# Reviewing minibinder mutants against a BTB domain-containing protein

The target was a BTB domain-containing protein from Amniota.

Target sequence: MSDVTFLVEGRPFYAHKVLLFTASPRFKALLSTKPTNDSTCIEINYVKYPIFQLVMQYLYCGGPESLLIKNNEIMELLSAAKFFQLEALQRHCEIICAKGINTDNCVDIYNHAKFLGVTELSTYCEGYFLKNMMVLIENEAFKQLLYDKNGEASGQDVLQDLQRTLAIRIQSIHLSSSKGSIVT

Starting binder: MNIFKLLKKALKKLTKKLKKGEITPEEKIEEFMKILRKEKGGVDKRFERFAKIAAKAFIYLYVESKLQ

Predicted starting complex, target first:
Amino acid sequence: MSDVTFLVEGRPFYAHKVLLFTASPRFKALLSTKPTNDSTCIEINYVKYPIFQLVMQYLYCGGPESLLIKNNEIMELLSAAKFFQLEALQRHCEIICAKGINTDNCVDIYNHAKFLGVTELSTYCEGYFLKNMMVLIENEAFKQLLYDKNGEASGQDVLQDLQRTLAIRIQSIHLSSSKGSIVT
Amino acid sequence: MNIFKLLKKALKKLTKKLKKGEITPEEKIEEFMKILRKEKGGVDKRFERFAKIAAKAFIYLYVESKLQ
Repeated sequence: MSDVTFLVEGRPFYAHKVLLFTASPRFKALLSTKPTNDSTCIEINYVKYPIFQLVMQYLYCGGPESLLIKNNEIMELLSAAKFFQLEALQRHCEIICAKGINTDNCVDIYNHAKFLGVTELSTYCEGYFLKNMMVLIENEAFKQLLYDKNGEASGQDVLQDLQRTLAIRIQSIHLSSSKGSIVT
Repeated sequence: MNIFKLLKKALKKLTKKLKKGEITPEEKIEEFMKILRKEKGGVDKRFERFAKIAAKAFIYLYVESKLQ
């Protein structure tokens, strides 16, 4: 019945190659580099077992809508969706992160989105920072964010990102205003 | 020593209705920055960049809500 076994945190997960091959470019590549003989067993060292179960549930159900994702699983599942190139699952996780954003988690979400290169989510976090600055300037994680990344030469600087997002917002105000009192 | 609390107090003063002015938003930002520099007497450059972004966000985003 199953024709591939994944070993995740020392536990077996039995699956079907044809589903994985057609649903995920990462799984297609992973399965294509293994011997075609019997006893296909693939060790997965970079995903926790509960997260791997959610990925497989997504694949077998053909969508993310039935998933029951714990709050502490969202960011790991986003990472797994990006890694396995599962665009609909990735988008689903991004939306959950954005809807659940608050002053306690916004820095973690931002850093995670930046690490993964998920630009829509990181830009959403930048807007959240600009709107909630009065609360966030006393927040220890936000203060650390302001000083932890010295990537000014590389353009990966949170201040540069905030400046860009703010400039886009000001430009939008300028285009909608007939008085034209905004100076650049 | 707690420059972020100082910044918060300065930004709260900006939440008061800005006077209709003979000065531009950029001039208001410059006045804010001058006050901030005097309080610290040598503010580090990264904090200065952030403070300017914060003041600019306050002035332009509040003006946006009033114009719409």

All structures and changes in binding described here were computed, and none was checked by experiment.

## Phe4→Leu, Leu11→Met, Phe47→Trp, Phe50→Tyr

This mutant was predicted to bind worse than the starting design, which remained the template. On the binder's first helix, Leu4 gave up target Lys143 and Tyr147 for Met134 and Glu138, while Met11 lost hold of Met134. On the third helix, Trp47 reached target Ile137 and Leu146, and Tyr50 hydrogen-bonded to the Phe129 backbone. The pose shifted and binder Lys8 lost its salt bridge to target Glu138, so the new contacts may have come at the expense of the first helix's fit.

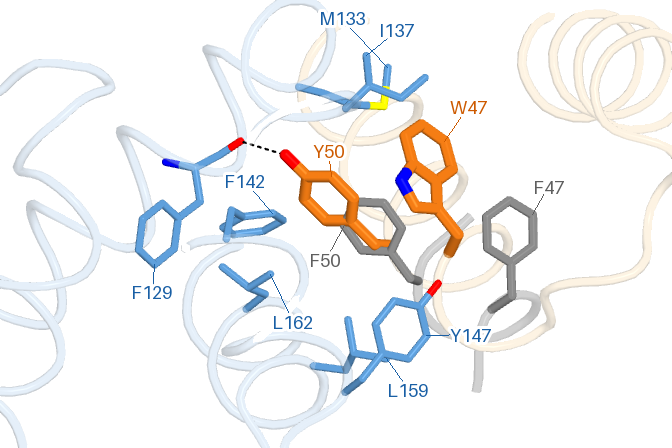
Phe50→Tyr and Phe47→Trp, with old side chains gray, new ones orange, and target residues including Phe129, Ile137 and Tyr147 blue. Only one of the repeated predictions is pictured each time, with dashes for its possible hydrogen bonds; the text follows the consensus of the predictions, so the two can differ.

## Leu11→Gln, Pro25→Val, Glu64→Asp

Predicted binding was again worse. Polar Gln11 lacked leucine's contact with target Met134. Asp64, one carbon shorter than glutamate, kept neither the salt bridge to target Arg169 nor the packing against Ile173. Either loss could have mattered, whereas position 25, in the second helix, had no lasting target contact with either residue.

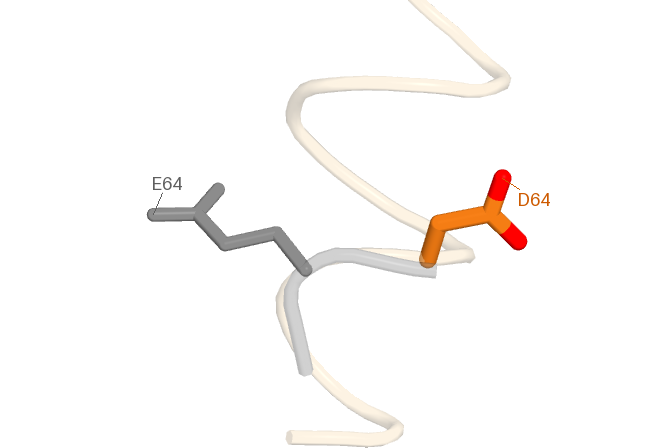
Glu64→Asp, with the old binder laid onto the new pose and no target residue near enough to draw.

## Lys12→Glu, Phe58→Val, Leu61→Asn

The mutant was predicted to bind better and became the template. On the third helix, Leu61 had simply rested against target Arg169. Asn61 hydrogen-bonded to that residue and to the Leu130 backbone, and touched Lys131, suggesting that a small amide suited this polar spot. Glu12 and Val58 both kept contact with target Met134. Binder Lys8 also gained a hydrogen bond to the Met134 backbone, and Glu64 a salt bridge to target Lys131. The three mutations came together, so none could be credited alone.

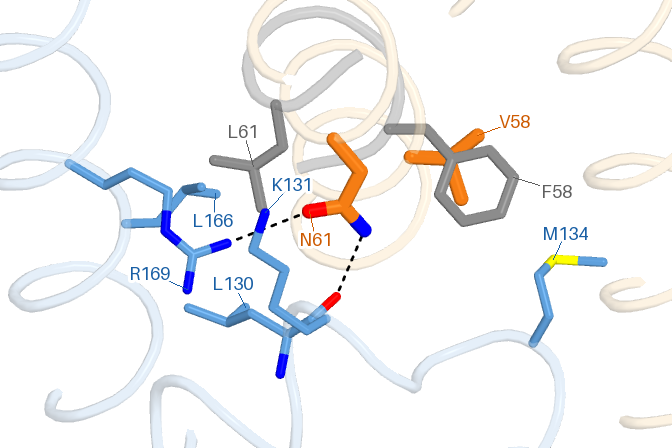
Leu61→Asn and Phe58→Val beside target Leu130, Lys131, Met134 and Arg169.

## Leu11→Tyr, Asp44→Glu, Phe50→Met, Asn61→Gln

The prediction was for far worse binding. Phe50 had lain against five hydrophobic target residues: Met133, Ile137, Phe142, Leu146 and Leu159. Flexible Met50 reached only the last two, and the longer Gln61 lost both of asparagine's hydrogen bonds. These were the likeliest costs, since Tyr11 still met target Met134 and loop residue 44 still only grazed Tyr147.

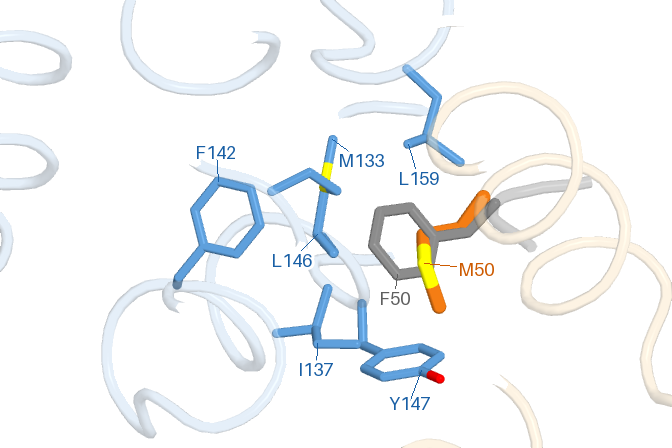
Phe50→Met among target Met133, Ile137, Phe142, Leu146 and Leu159.

## Lys5→Ile, Glu12→Gln, Arg49→Leu, Phe50→Tyr

Predicted binding hardly changed, and the template was kept. Tyr50 retained four of phenylalanine's five partners, so an aromatic ring seemed to serve even with a hydroxyl attached. Leu49, on the third helix, stayed against target Leu159 but gave up arginine's salt bridge to Asp157 and hydrogen bonds to Gln160 and Gln163, with no evident net penalty. Positions 5 and 12 touched the target much as before.

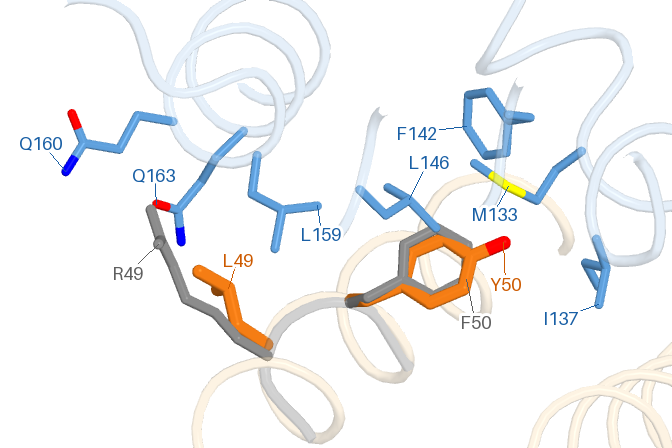
Phe50→Tyr and Arg49→Leu near target Phe142, Leu159, Gln160 and Gln163.

## Glu26→Asp, Phe50→Met, Glu64→Thr, Leu67→Arg

These mutations were predicted to make binding worse. Met50 again missed target Met133, Ile137 and Phe142, which strengthened the case for a ring there. Thr64 kept target Ile173 but could not form the salt bridge to Lys131, and binder Asn61 lost its bond to Arg169. Asp26 and Arg67 only skimmed the target.

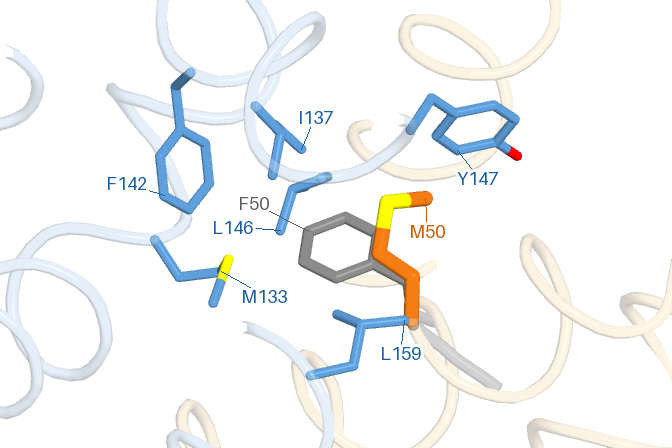
Phe50→Met with target Met133, Phe142, Leu146, Tyr147 and Leu159.

## Glu12→Lys, Lys52→Arg, Lys56→Gln

This mutant was predicted to bind about as well as the template, which stayed in place. Lys12 met target Met134 as glutamate had, suggesting that the charge at 12 had contributed little to the earlier gain. On the third helix, Gln56 preserved lysine's contact with target Leu166, and residue 52 remained off the interface.

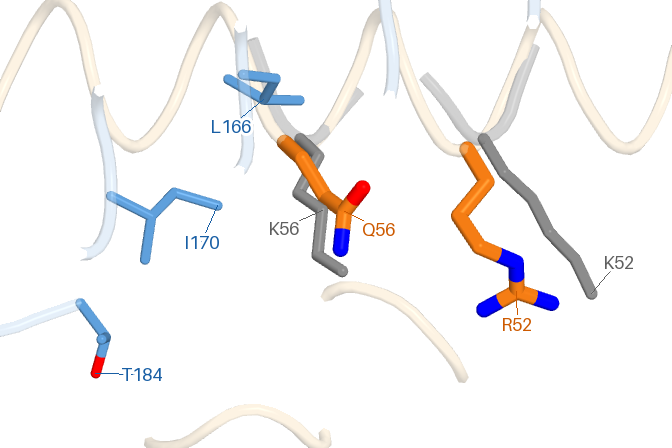
Lys56→Gln and Lys52→Arg, with target Leu166, Ile170 and Thr184.

## Leu7→Val, Glu26→Ile, Lys56→Glu, Asn61→Tyr

Worse binding was predicted. Tyr61 still hydrogen-bonded to target Arg169, but it only packed against Leu130, without the backbone bond. Its bulk may also have disturbed binder Glu64, which lost target Lys131 and Ile173. Glu56 loosened from target Leu166, Val7 on the first helix settled against Ile137, and Ile26 stayed clear of the target.

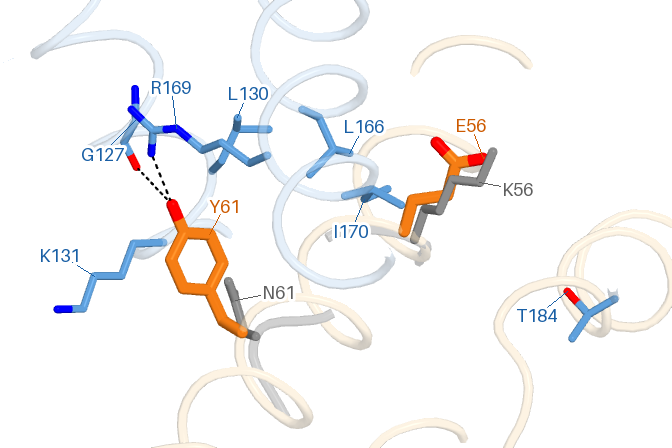
Asn61→Tyr and Lys56→Glu near target Leu130, Lys131, Leu166 and Arg169.

## Lys8→Arg, Glu12→Arg, Ile59→Asp, Glu64→His

The predictions showed no appreciable change, so the template stood. Arg8 reproduced lysine's salt bridge to target Glu138 and its bond to the Met134 backbone, as another long cation might. Arg12 only brushed Met134, and position 59 remained out of contact. His64 lost glutamate's interactions and Asn61 its bond to target Arg169. Either those were dispensable, or new packing by binder Phe4, Lys5 and Ala57 offset them.

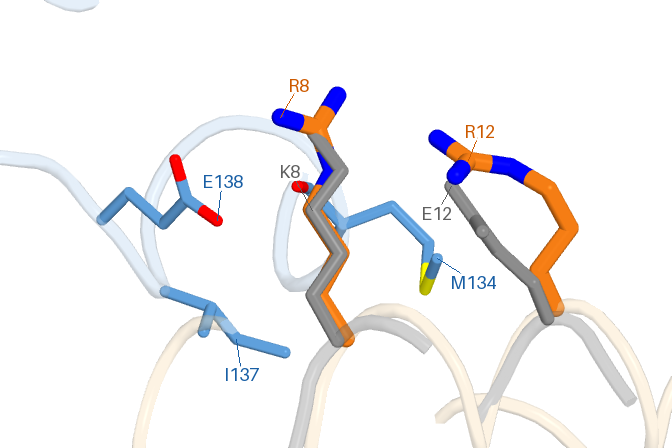
Lys8→Arg and Glu12→Arg beside target Met134, Ile137 and Glu138.

## Lys56→Gln, Tyr60→Ala, Lys66→Gln, Leu67→Arg

Binding was predicted to be better, and this mutant became the new template. All four mutations lay on the third helix. Tyr60 had packed against target Ile170 and Ile173, which Ala60 only grazed. Arg67 made firmer contact with target Ser177 than leucine had, Gln56 eased away from Leu166, and Gln66 had no steady partner. Binder Glu64 gained packing against target Arg169. Removing the large ring may have let the helix sit more comfortably, but the contacts did not clearly explain the gain.

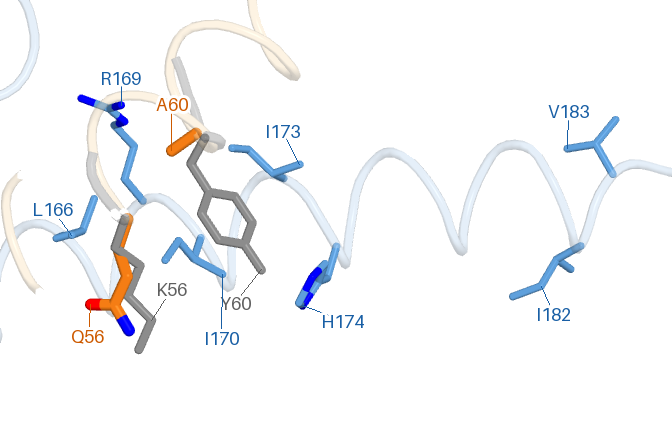
Tyr60→Ala and Lys56→Gln facing target Leu166, Arg169, Ile170 and Ile173.

## Ile3→Leu, Lys40→Pro, Arg46→Tyr

Predicted binding stayed level, and these mutations were not carried forward. Arg46, early in the third helix, had formed salt bridges with target Glu152 and Asp157. Tyr46 lost both but kept the hydrogen bond to the Leu146 backbone, added one to the Gly155 backbone, and packed more widely, including against Ala153 and Gln156. That apparently made up for the charge. Residues 3 and 40 stayed off the interface.

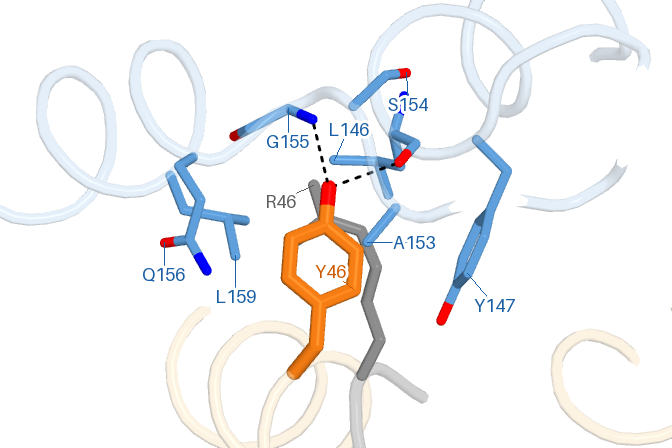
Arg46→Tyr among target Leu146, Tyr147, Ala153, Gly155 and Gln156.

## Leu7→Gln, Ile53→Leu, Gln56→Leu, Arg67→Trp

The mutant was predicted to bind far worse. On the third helix, Ile53 had touched target Leu159 and Gln163, whereas Leu53 reached Met133 and Phe142, both partners of the template's Phe50. Leu56 moved to target Gln163, Trp67 traded Ser177 for Ile173, and Gln7 lost a faint contact with Ile137. The pose shifted, taking binder Phe4 off target Lys143 and Leu146 and breaking Lys8's backbone bond. The added hydrophobic contacts seemed poor compensation for that displacement.

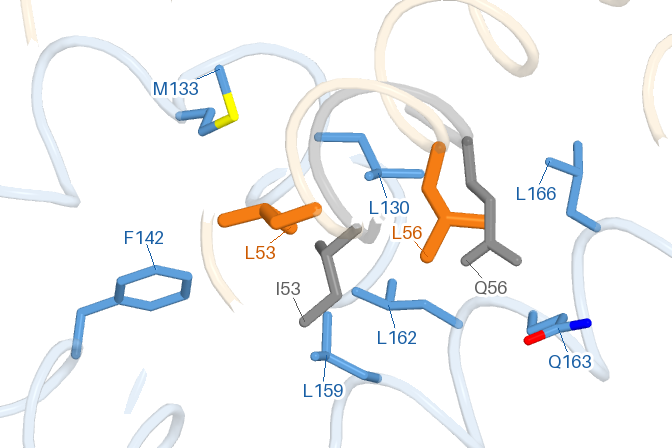
Ile53→Leu and Gln56→Leu near target Met133, Phe142, Leu159 and Gln163, with the old binder overlaid on the new pose.

## Lys8→Glu, Asn61→Pro, Arg67→Ile

Here too, predicted binding was far worse. Glu8 put a negative charge where lysine had paired with target Glu138, and kept only a trace of contact with Met134. Pro61 lost all of asparagine's interactions, and proline also tends to disrupt helices. Both were plausible causes, while Ile67 still touched target Ser177 and added Ile173.

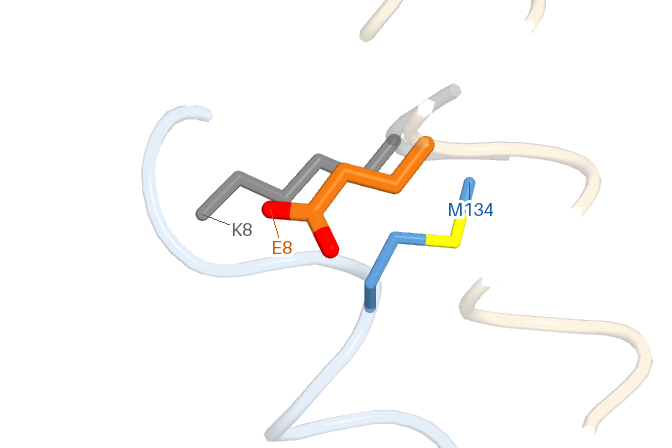
Lys8→Glu beside target Met134, with the old binder overlaid on the new pose.

## Phe4→Ile, Leu7→Ser, Arg49→Lys, Val58→Ala

A large loss of binding was predicted. Ile4 kept target Lys143 but exchanged Leu146 for Ile137. Lys49 missed the Asp157 salt bridge, though Leu49 had shown that this loss could be tolerated. Ser7 still skimmed target Ile137, and Ala58 lost a slight contact with Met134. Binder Lys8 and Arg46 both lost their bonds to the target backbone, perhaps because several smaller side chains left the helices less well supported.

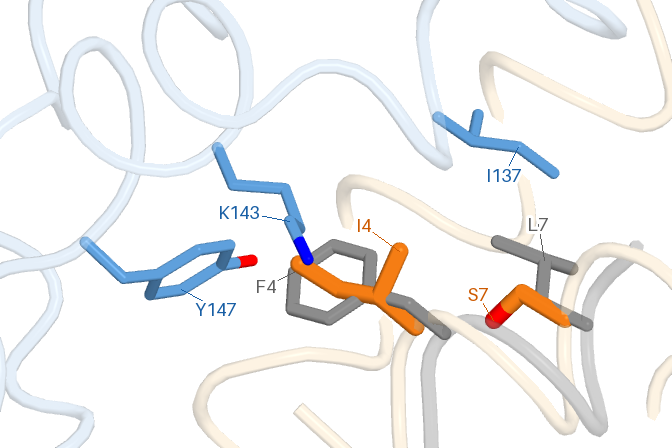
Phe4→Ile and Leu7→Ser near target Ile137, Lys143 and Tyr147, with the old binder overlaid on the new pose.

## Asp44→Gly, Phe47→His, Arg49→Met

This combination was predicted to bind worse. Gly44 lost a marginal contact with target Tyr147, while His47 packed against it more than phenylalanine had. Met49 kept target Leu159 and added Gln160 but gave up the Asp157 salt bridge. These changes explained little, and a floppier loop or a less hydrophobic residue 47 may have unsettled the binder itself.

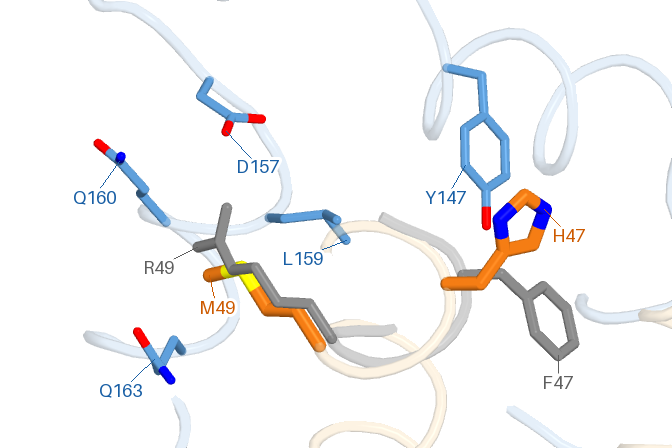
Arg49→Met and Phe47→His near target Tyr147, Asp157, Leu159 and Gln160.

## Arg49→Ile, Ala57→Met, Val63→Asn, Arg67→Trp

Binding came out far worse in the prediction. Met57 touched the same target residues as alanine, Leu130 and Leu166, but its bulk may have pushed the third helix outward. In keeping with that, binder Asn61 lost its bond to the Leu130 backbone and Glu64 its salt bridge to Lys131. Ile49 lost the pairing with target Asp157, Asn63 lost a light touch on Ile173, and Trp67 stayed on Ser177.

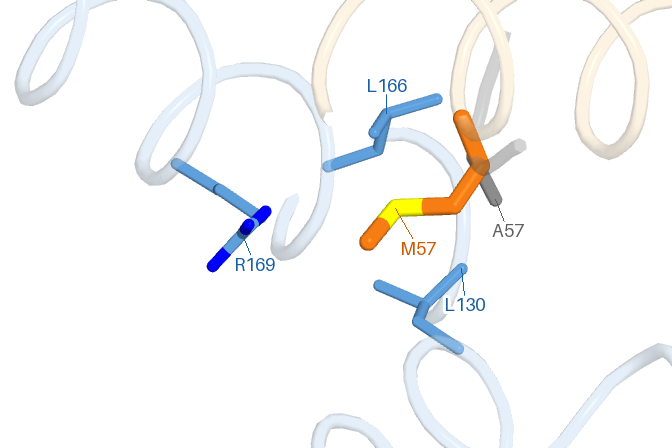
Ala57→Met against target Leu130, Leu166 and Arg169.

## Leu11→Phe, Arg46→Lys, Phe47→Trp, Asn61→Gln

The mutant was expected to bind far worse. Lys46 retained the charge but lost both salt bridges and the bond to the target's Leu146 backbone, with none of the packing tyrosine had offered in exchange. Gln61 again lacked asparagine's hydrogen bonds. Phe11 added target Ile137 and Trp47 packed against Leu146 and Tyr147, yet binder Lys8 and Glu12 came off Met134. Larger rings apparently could not replace the lost polar contacts.

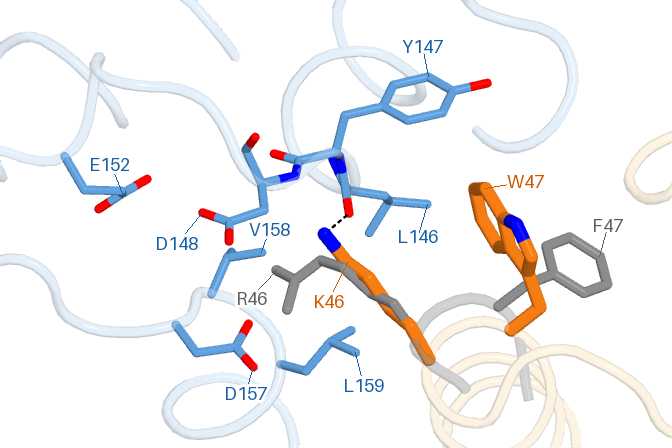
Arg46→Lys and Phe47→Trp near target Leu146, Tyr147, Glu152 and Asp157.

## Phe4→Ile, Lys5→Arg, Glu64→Val

Predicted binding was worse, and the template was retained. Ile4 again left target Leu146, this time for Ile137 and Glu138. Val64 kept target Ile173 but lost the salt bridges to Lys131 and Arg169, and Arg5 only brushed Glu138, as lysine had. Because His64 had been tolerated without salt bridges, the change at position 4, or valine's poor fit in a helix, may have mattered more.

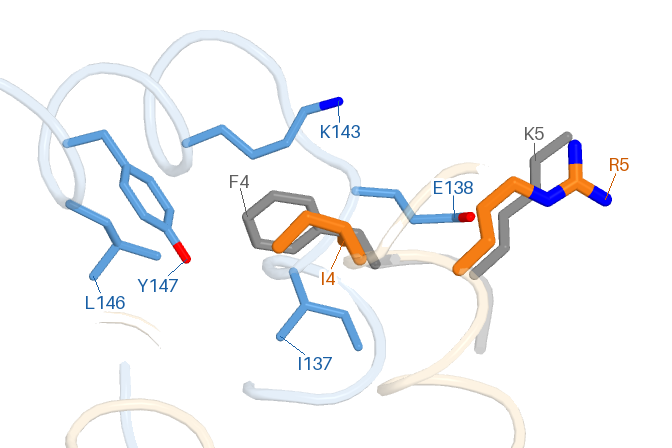
Phe4→Ile and Lys5→Arg near target Ile137, Glu138, Lys143 and Leu146.

## The final design and what the target favors

The best design carried Lys12→Glu, Lys56→Gln, Phe58→Val, Tyr60→Ala, Leu61→Asn, Lys66→Gln and Leu67→Arg. It was predicted to bind far better than the starting design, with a confidently modelled interface.

Final binder: MNIFKLLKKALEKLTKKLKKGEITPEEKIEEFMKILRKEKGGVDKRFERFAKIAAQAVIANYVESQRQ

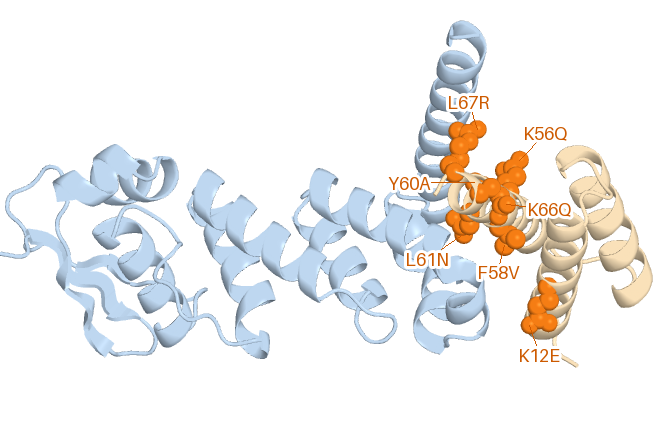
The final complex, with the target pale blue, the binder pale orange and side chains that differ from the start as orange spheres.

Every mutant combined several mutations, so preferences at single positions remained inferences. At the center, the predictions favored an aromatic residue at binder position 50, against target Met133, Ile137, Phe142, Leu146 and Leu159, with Ile53, Ala54 and a small Ala57 alongside. On the first helix, they favored Phe4 by target Lys143 and Leu146, lysine or arginine at 8 for Glu138 and the Met134 backbone, and Leu11 on Met134.

Along the third helix, the predictions favored arginine or tyrosine at 46, bonded to the target's Leu146 backbone, and asparagine at 61, bridging the Leu130 backbone and Arg169. Glu64 paired with target Lys131 and Arg169, and Arg49 with Asp157, although each was replaced once without a predicted net cost. Ala60 and Arg67 belonged to an improved combination, and position 12 accepted varied polar residues.

The predictions argued against methionine at 50, an acid at 8, lysine at 46, aliphatic replacements for Phe4, extra bulk at 57, and glutamine, tyrosine or proline at 61. They also disfavored added hydrophobic contact wherever it came with the loss of hydrogen bonds to the target's backbone.